A tryptophan, set beside a phenylalanine in a loop, marks one end of the binding site on the target, a DUF1364 domain-containing protein. The site continues from that loop along a helix.

Target sequence: MIKSKKIRESARGEDCTLRVSANCQDGETVVFCHLNTWFRGVGLKSPDLFGVYACYECHLLLDKSQVEFQDQLRALTETQMKLYDKGLLVVK

Starting minibinder, 93 residues: SFRDLAREMYERMLEQVEGNGRVADMFAEFLRRVMRRGPDDPEEFFEAALEEMSELLEEMQRRRGGDEEDLQKFLEFAIQFLTRVLIKARKES

Predicted starting complex, target first:
């Protein structure tokens, strides 16, 4: 609950990590997009922190399944690094 | 060294999947493929890991069967591993 709000707010002012649209725009439309699964299977959920910072245009491509796996995995890792810097991801 | 850091993190995280032999096997195969490429620094490691995860995804999607839950768990685990290695390497640079 509180963690989820902080995660969503963490995208404010950030650059888009997906960077897959020709019209990719940083900042204003960037939101945290949770990645639930890479496979259409039974009810699997990704960790709450598994998401990317996506601008509006890149988010549309992600929703249309037009983002390659390697780009999703890259953006996910880059976003994890940013969440760590913000204190929202802890590494033991 | 970077290779020692990666090996240490692998060993620590492998303990977390000991209850799922399939995920542990996938993680071991993933790391074997990454290290076979000989990455010398975090950037090379990042690129190698991304390519090998993508390749394993494609291989498993071509196969038929009920491995999708284990593959999803493997990918989540591999991303956590990659992130932790990169963070630790950055701290020690």
């Amino acid at each position: 609950m509180i963690k989820s709000k902080k995660i969503r707010e963490s995208a404010r002012g950030e650059d888009c990590t997906l960077r897959v649209s020709a019209n990719c725009q940083d900042g204003e439309t960037v939101v945290f997009c949770h990645l639930n699964t890479w496979f259409r299977g039974v009810g699997l959920k990704s960790p709450d922190l598994f998401g990317v910072y996506a601008c509006y245009e890149c988010h549309l491509l992600l929703d249309k399944s037009q983002v390659e796996f390697q780009d999703q995995l890259r953006a996910l890792t880059e976003t994890q690094m940013k969440l760590y810097d913000k204190g929202l991801l802890v590494v033991k | 060294s970077f290779r020692d850091l990666a090996r240490e993190m692998y060993e620590r995280m492998l303990e977390q999947v000991e209850g799922n032999g399939r995920v542990a096997d996938m993680f071991a195969e993933f790391l074997r493929r990454v290290m076979r490429r000989g990455p010398d620094d975090p950037e090379e490691f990042f690129e190698a890991a991304l390519e090998e995860m993508s390749e394993l995804l494609e291989e498993m999607q071509r196969r038929r069967g009920g491995d999708e839950e284990d593959l999803q768990k493997f990918l989540e685990f591999a991303i956590q591993f990659l992130t932790r290695v990169l963070i630790k390497a950055r701290k020690e640079s």

The binder meets the target mainly through its third and fourth helices. Every structure and outcome here comes from computation, with nothing measured at the bench. Each step mutates the reference, the best design so far, and its mutations carry forward only if they bring a predicted gain.

Problem 1. What do I87Y, K88E and K91Y, at the end of helix 4, do to the starting design?

Solution. They cause a large predicted loss. Binder I87 lies against target M81 and Y84, whereas the tyrosine gives up M81 for D85. Position 91 moves its hydrogen bond from target Y84 to D85, and position 88 loses a faint touch on the target's tail. The new rings may be too bulky here.

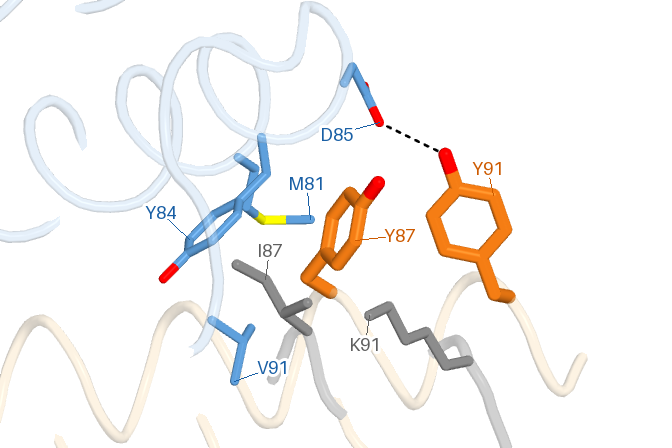
I87Y and K91Y near target M81, Y84 and D85, with old side chains gray, new ones orange and target residues blue. Throughout, dashed lines are the polar contacts of just the one model drawn; only those that persist from model to model count as bonds in the text.

Problem 2. How does the starting design respond to F46K, Q72M and T83V?

Solution. The result is a predicted gain, and this design becomes the reference. On helix 3, K46 trades the ring's packing against target R74 and T77 for a salt bridge to E78. On helix 4, M72 drops a hydrogen bond to target S46 but adds F39 to its contacts with W38 and L44. Position 83 shifts from target Q80 to T77 and M81. Charge pairing and better nonpolar matching could both contribute.

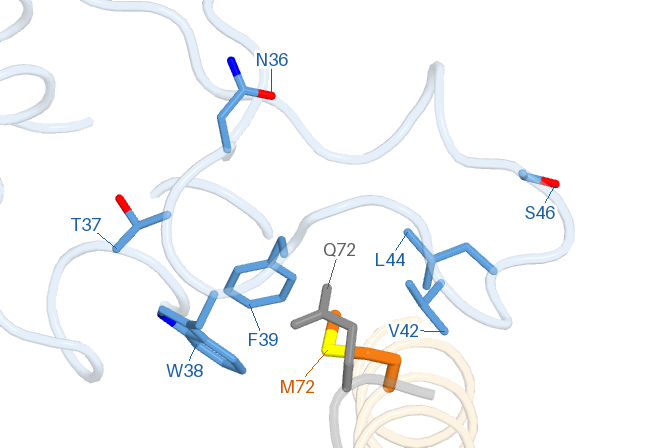
Q72M beside target W38, F39, V42, L44 and S46.

Problem 3. What follows from R22A, L50V, M53L and K91E?

Solution. A predicted gain follows, and all four mutations join the reference. Binder L53 rests on target L73, which methionine only grazes, while V50 keeps target L73 and R74 and adds Q70. Like the lysine it replaces, E91 hydrogen-bonds to target Y84. Position 22, on helix 2, has no lasting target contact either way. A snugger fit around L73 is plausible, though no mutation is tested alone.

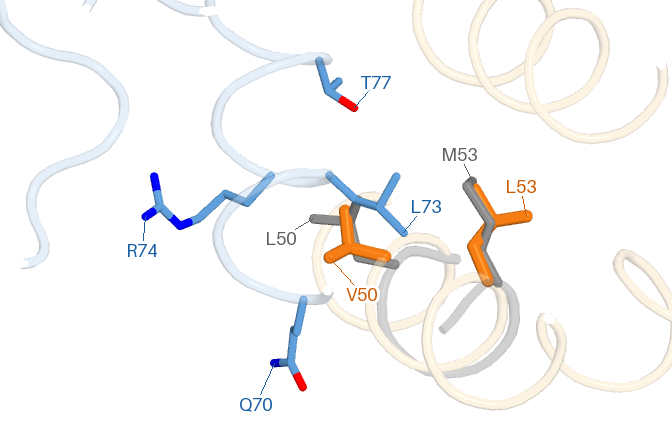
L50V and M53L with target Q70, L73, R74 and T77.

Problem 4. How do L57F, R90K and S93Q compare with this reference?

Solution. They give a predicted loss. Position 57 still meets target F69, position 90 still pairs with target D85, and position 93 stays free, so the direct contacts explain little. Elsewhere, binder L75 moves from target F50 to F69, and binder E76 loses its hydrogen bond to the target's K45 backbone, suggesting a shifted fit.

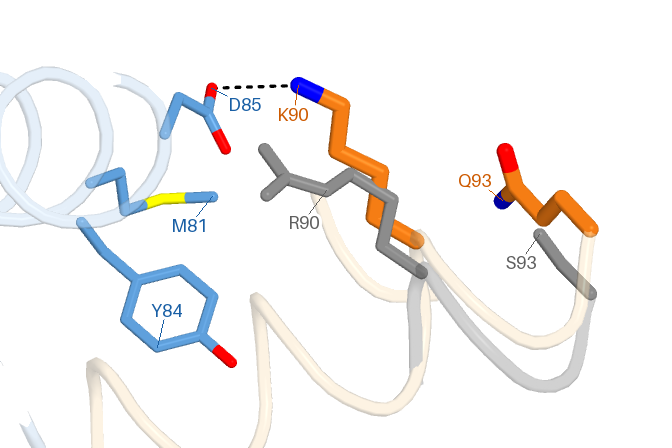
R90K and S93Q with target M81, Y84 and D85.

Problem 5. What if L57F comes with K73F and I79T?

Solution. This too is a predicted loss. Binder F57 retains target F69, but position 73 loses its touch on target G43. T79 still meets target L76, now bringing a hydroxyl to a nonpolar neighbour. Binder E76 also lets go of target L44 and K45, so a looser hold on the loop may contribute.

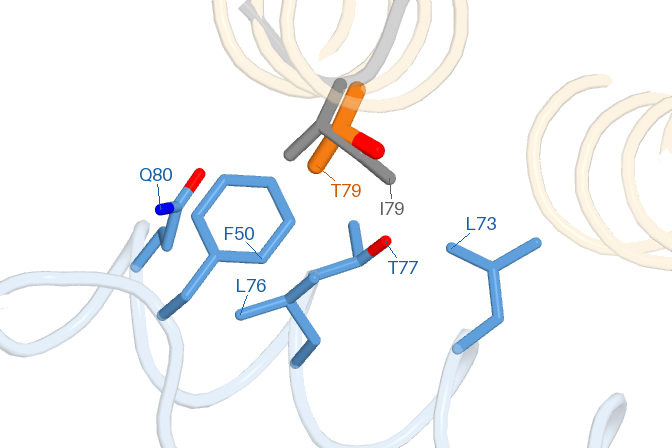
I79T among target F50, L73, L76, T77 and Q80.

Problem 6. Where do S54A, K73E, E76M and R90K lead?

Solution. They lead to a predicted loss. Binder E76 hydrogen-bonds to the backbone of target K45 and S46, a job well suited to a carboxylate. Methionine lies against target P47 and F50 without those bonds, a likely cost. Position 73 loses target G43, while A54 and K90 keep their partners.

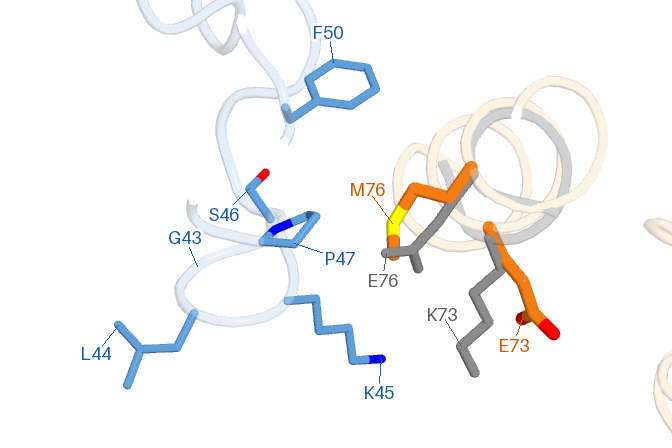
E76M and K73E beside the target loop from G43 to P47, and F50.

Problem 7. What is the effect of V50F, S54N, L57I and R84V?

Solution. The predicted loss is large. The ring at binder position 50 reaches target T77 in place of Q70, and N54 also leaves Q70. Binder I57 and V84 keep target F69 and V91, respectively. The salt bridge from binder K46 to target E78 disappears, perhaps because the nearby ring displaces helix 3.

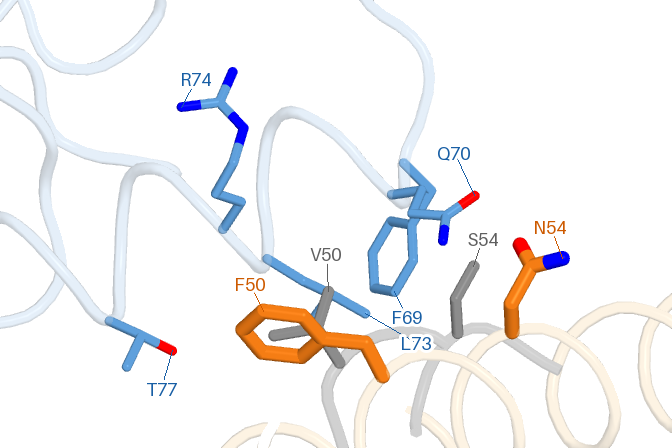
V50F and S54N with target F69, Q70, L73, R74 and T77.

Problem 8. How does helix 4 take L82P, R90M and E91M?

Solution. The design suffers a large predicted loss. In the reference, these positions pack against target T77, pair with D85 and hydrogen-bond to Y84, respectively. The mutant cannot be placed reliably on the target, so its contacts are unknown. Proline may disrupt the helix, and methionines are poor substitutes for polar links.

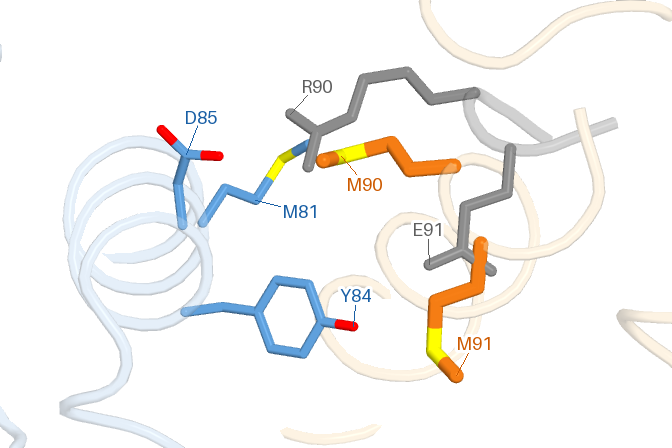
R90M and E91M with target M81, Y84 and D85.

Problem 9. What happens with L53Q, S54P, E69Q and E91D?

Solution. Again there is a large predicted loss. The original residues meet target L73, Q70, the V42–G43 stretch and Y84, but no trustworthy arrangement emerges for their replacements. A proline inside helix 3 and a polar side chain facing target L73 are reasonable suspects.

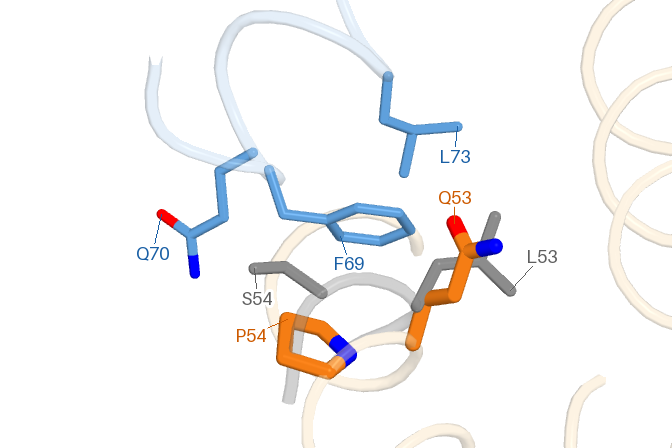
S54P and L53Q with target F69, Q70 and L73.

Problem 10. How do E51T, E69I and M72I fare?

Solution. They produce a predicted loss. Position 51 retreats to a glancing contact with target Q70, and position 69 leaves target V42 and G43. Binder I72 keeps target F39 and L44 but misses V42, while binder E76 loses target L44 and K45. Long, flexible side chains may follow this loop better than branched ones.

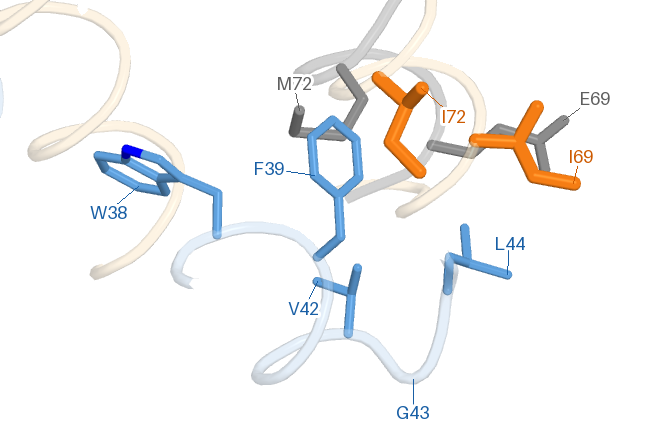
M72I and E69I beside target W38, F39, V42, G43 and L44.

Problem 11. What comes of E51A, Q61I and L86F?

Solution. A predicted loss results. Binder I61 picks up target F69, and F86 spreads beyond target M81 to T77 and E78. However, A51 scarcely reaches target Q70, binder V50 leaves target L73, and binder E91 loses its bond to target Y84. The new packing seems not to repay what is disturbed.

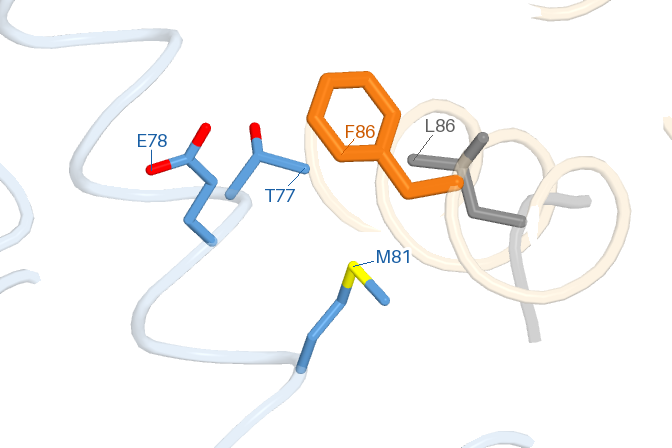
L86F with target T77, E78 and M81.

Problem 12. How is the reference affected by V50T, L57I, L86S and E91K?

Solution. The set brings a large predicted loss. Binder T50 keeps target L73 but loses Q70 and R74, K91 makes no bond to target Y84, and binder K46 parts from target E78. I57 and S86 still touch target F69 and M81, respectively. Hydroxyls at 50 and 86 probably suit their nonpolar partners poorly. Lysine at 91 does reach Y84 in the starting design, so its behaviour seems to depend on context.

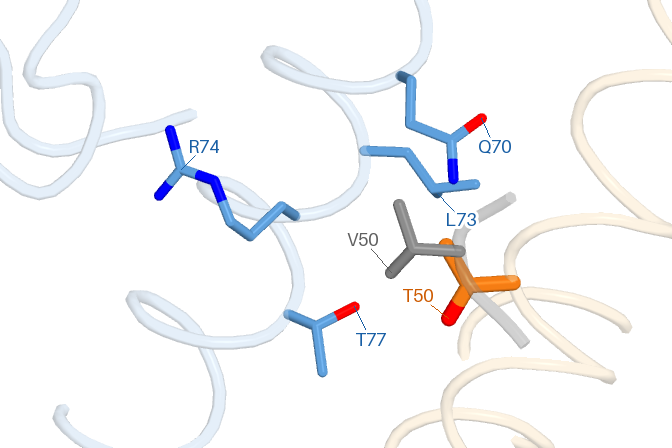
V50T with target Q70, L73, R74 and T77.

Problem 13. What do V50I, E76Q and R90L yield?

Solution. They yield a large predicted loss. Binder I50 keeps valine's partners. Q76, though shaped like glutamate, lacks its hydrogen bonds to the target's K45 and S46 backbone, and L90 exchanges the salt bridge with target D85 for a brush against M81. Removing these charges is the likeliest cause.

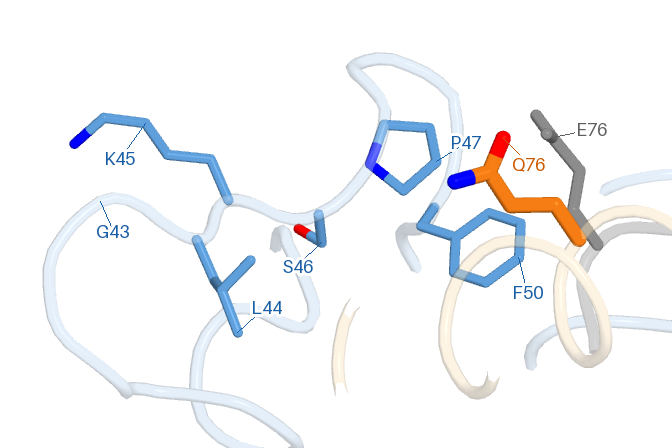
E76Q beside target L44, K45, S46, P47 and F50.

Problem 14. What if R90L is combined with K46R and R84K?

Solution. Here too the predicted loss is large. Binder R46 stays positive yet only skims target E78, and L90 settles on target M81 with no way to pair with D85. K84 keeps target V91. The missing salt bridges probably matter, along with binder E76 slipping from target L44 and K45.

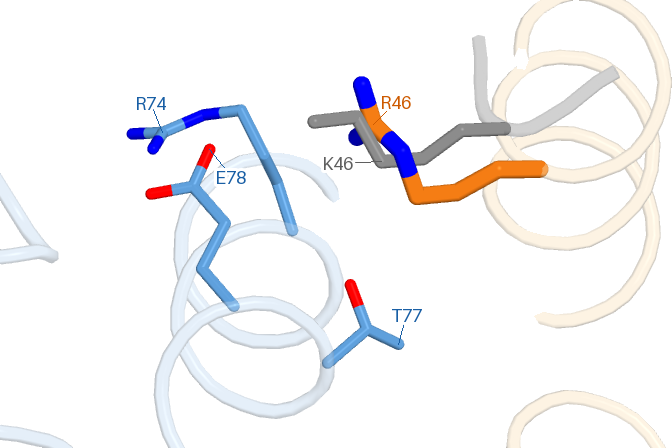
K46R with target R74, T77 and E78.

Problem 15. How do E69D, L75Q and R84Y turn out?

Solution. They amount to a large predicted loss. Binder L75 sits against the rings of target F39 and F50, whereas glutamine touches W38 instead. The shorter D69 misses target V42 and G43, and binder E76 loses its bond to target K45. The new tyrosine adds target K92 to V91, apparently too little to offset the changes at the loop.

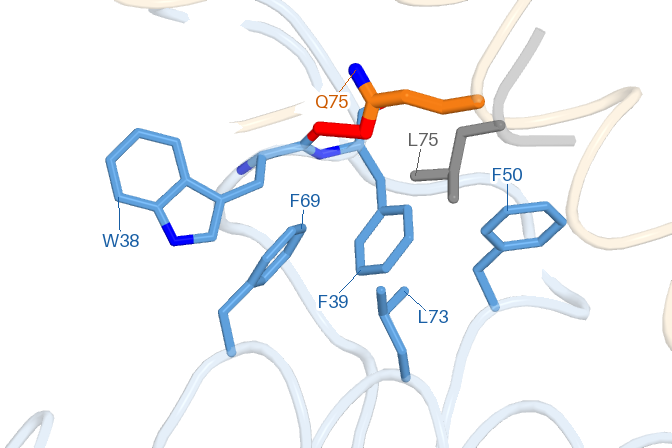
L75Q among target W38, F39, F50, F69 and L73.

Problem 16. What results from E76A, I79P, R84L and E91D?

Solution. The outcome is a large predicted loss. Binder A76 no longer reaches the target loop, and the shorter D91 hardly meets target Y84. L84 keeps target V91. Binder P79 adds target F50 and L73 to L76, but a proline in mid-helix probably strains the backbone despite those contacts.

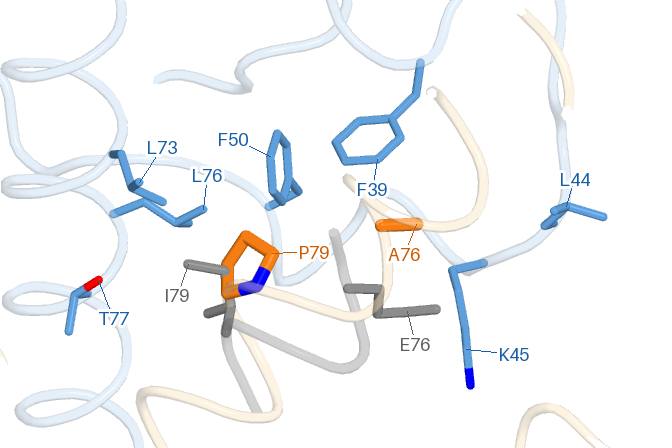
E76A and I79P with target L44, K45, F50, L73 and L76.

The best design overall comes from step 3. It carries R22A, F46K, L50V, M53L, Q72M, T83V and K91E, shows a large predicted gain over the start, and has a confidently modelled interface.

Final sequence: SFRDLAREMYERMLEQVEGNGAVADMFAEFLRRVMRRGPDDPEEFKEAAVEELSELLEEMQRRRGGDEEDLMKFLEFAIQFLVRVLIKAREES

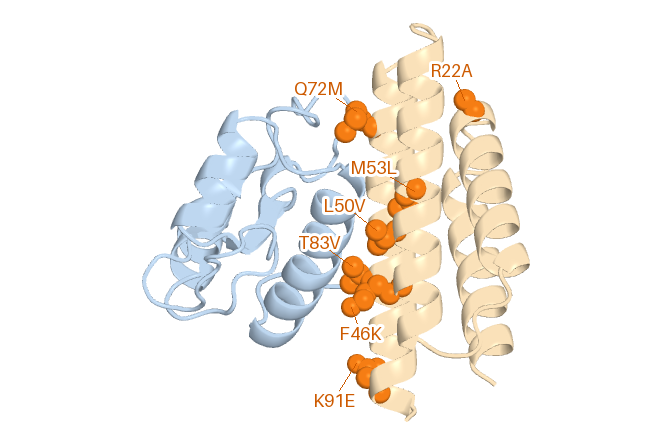
The final complex, with the target pale blue, the binder pale orange and side chains that differ from the start as orange spheres.

The predictions favor a nonpolar core with polar anchors around it, although each preference is inferred from mutations made in groups. At the target loop, they favor binder glutamate at 76 for the K45 and S46 backbone, methionine at 72 for F39, V42 and L44, and leucine at 75 for F39 and F50. Along the target helix, they favor moderate aliphatic side chains: binder V50 and L53 on L73, L57 on F69, I79 on L76, L82 and V83 on T77, and L86 and I87 on M81. Beside these, binder K46 pairs with target E78, R90 pairs with target D85, and E91 hydrogen-bonds to target Y84.

The predictions disfavor designs that put proline in either interface helix, rings at binder positions 50, 57, 86 or 87, or polar groups on the nonpolar face, and those that remove the charge from binder E76 or R90.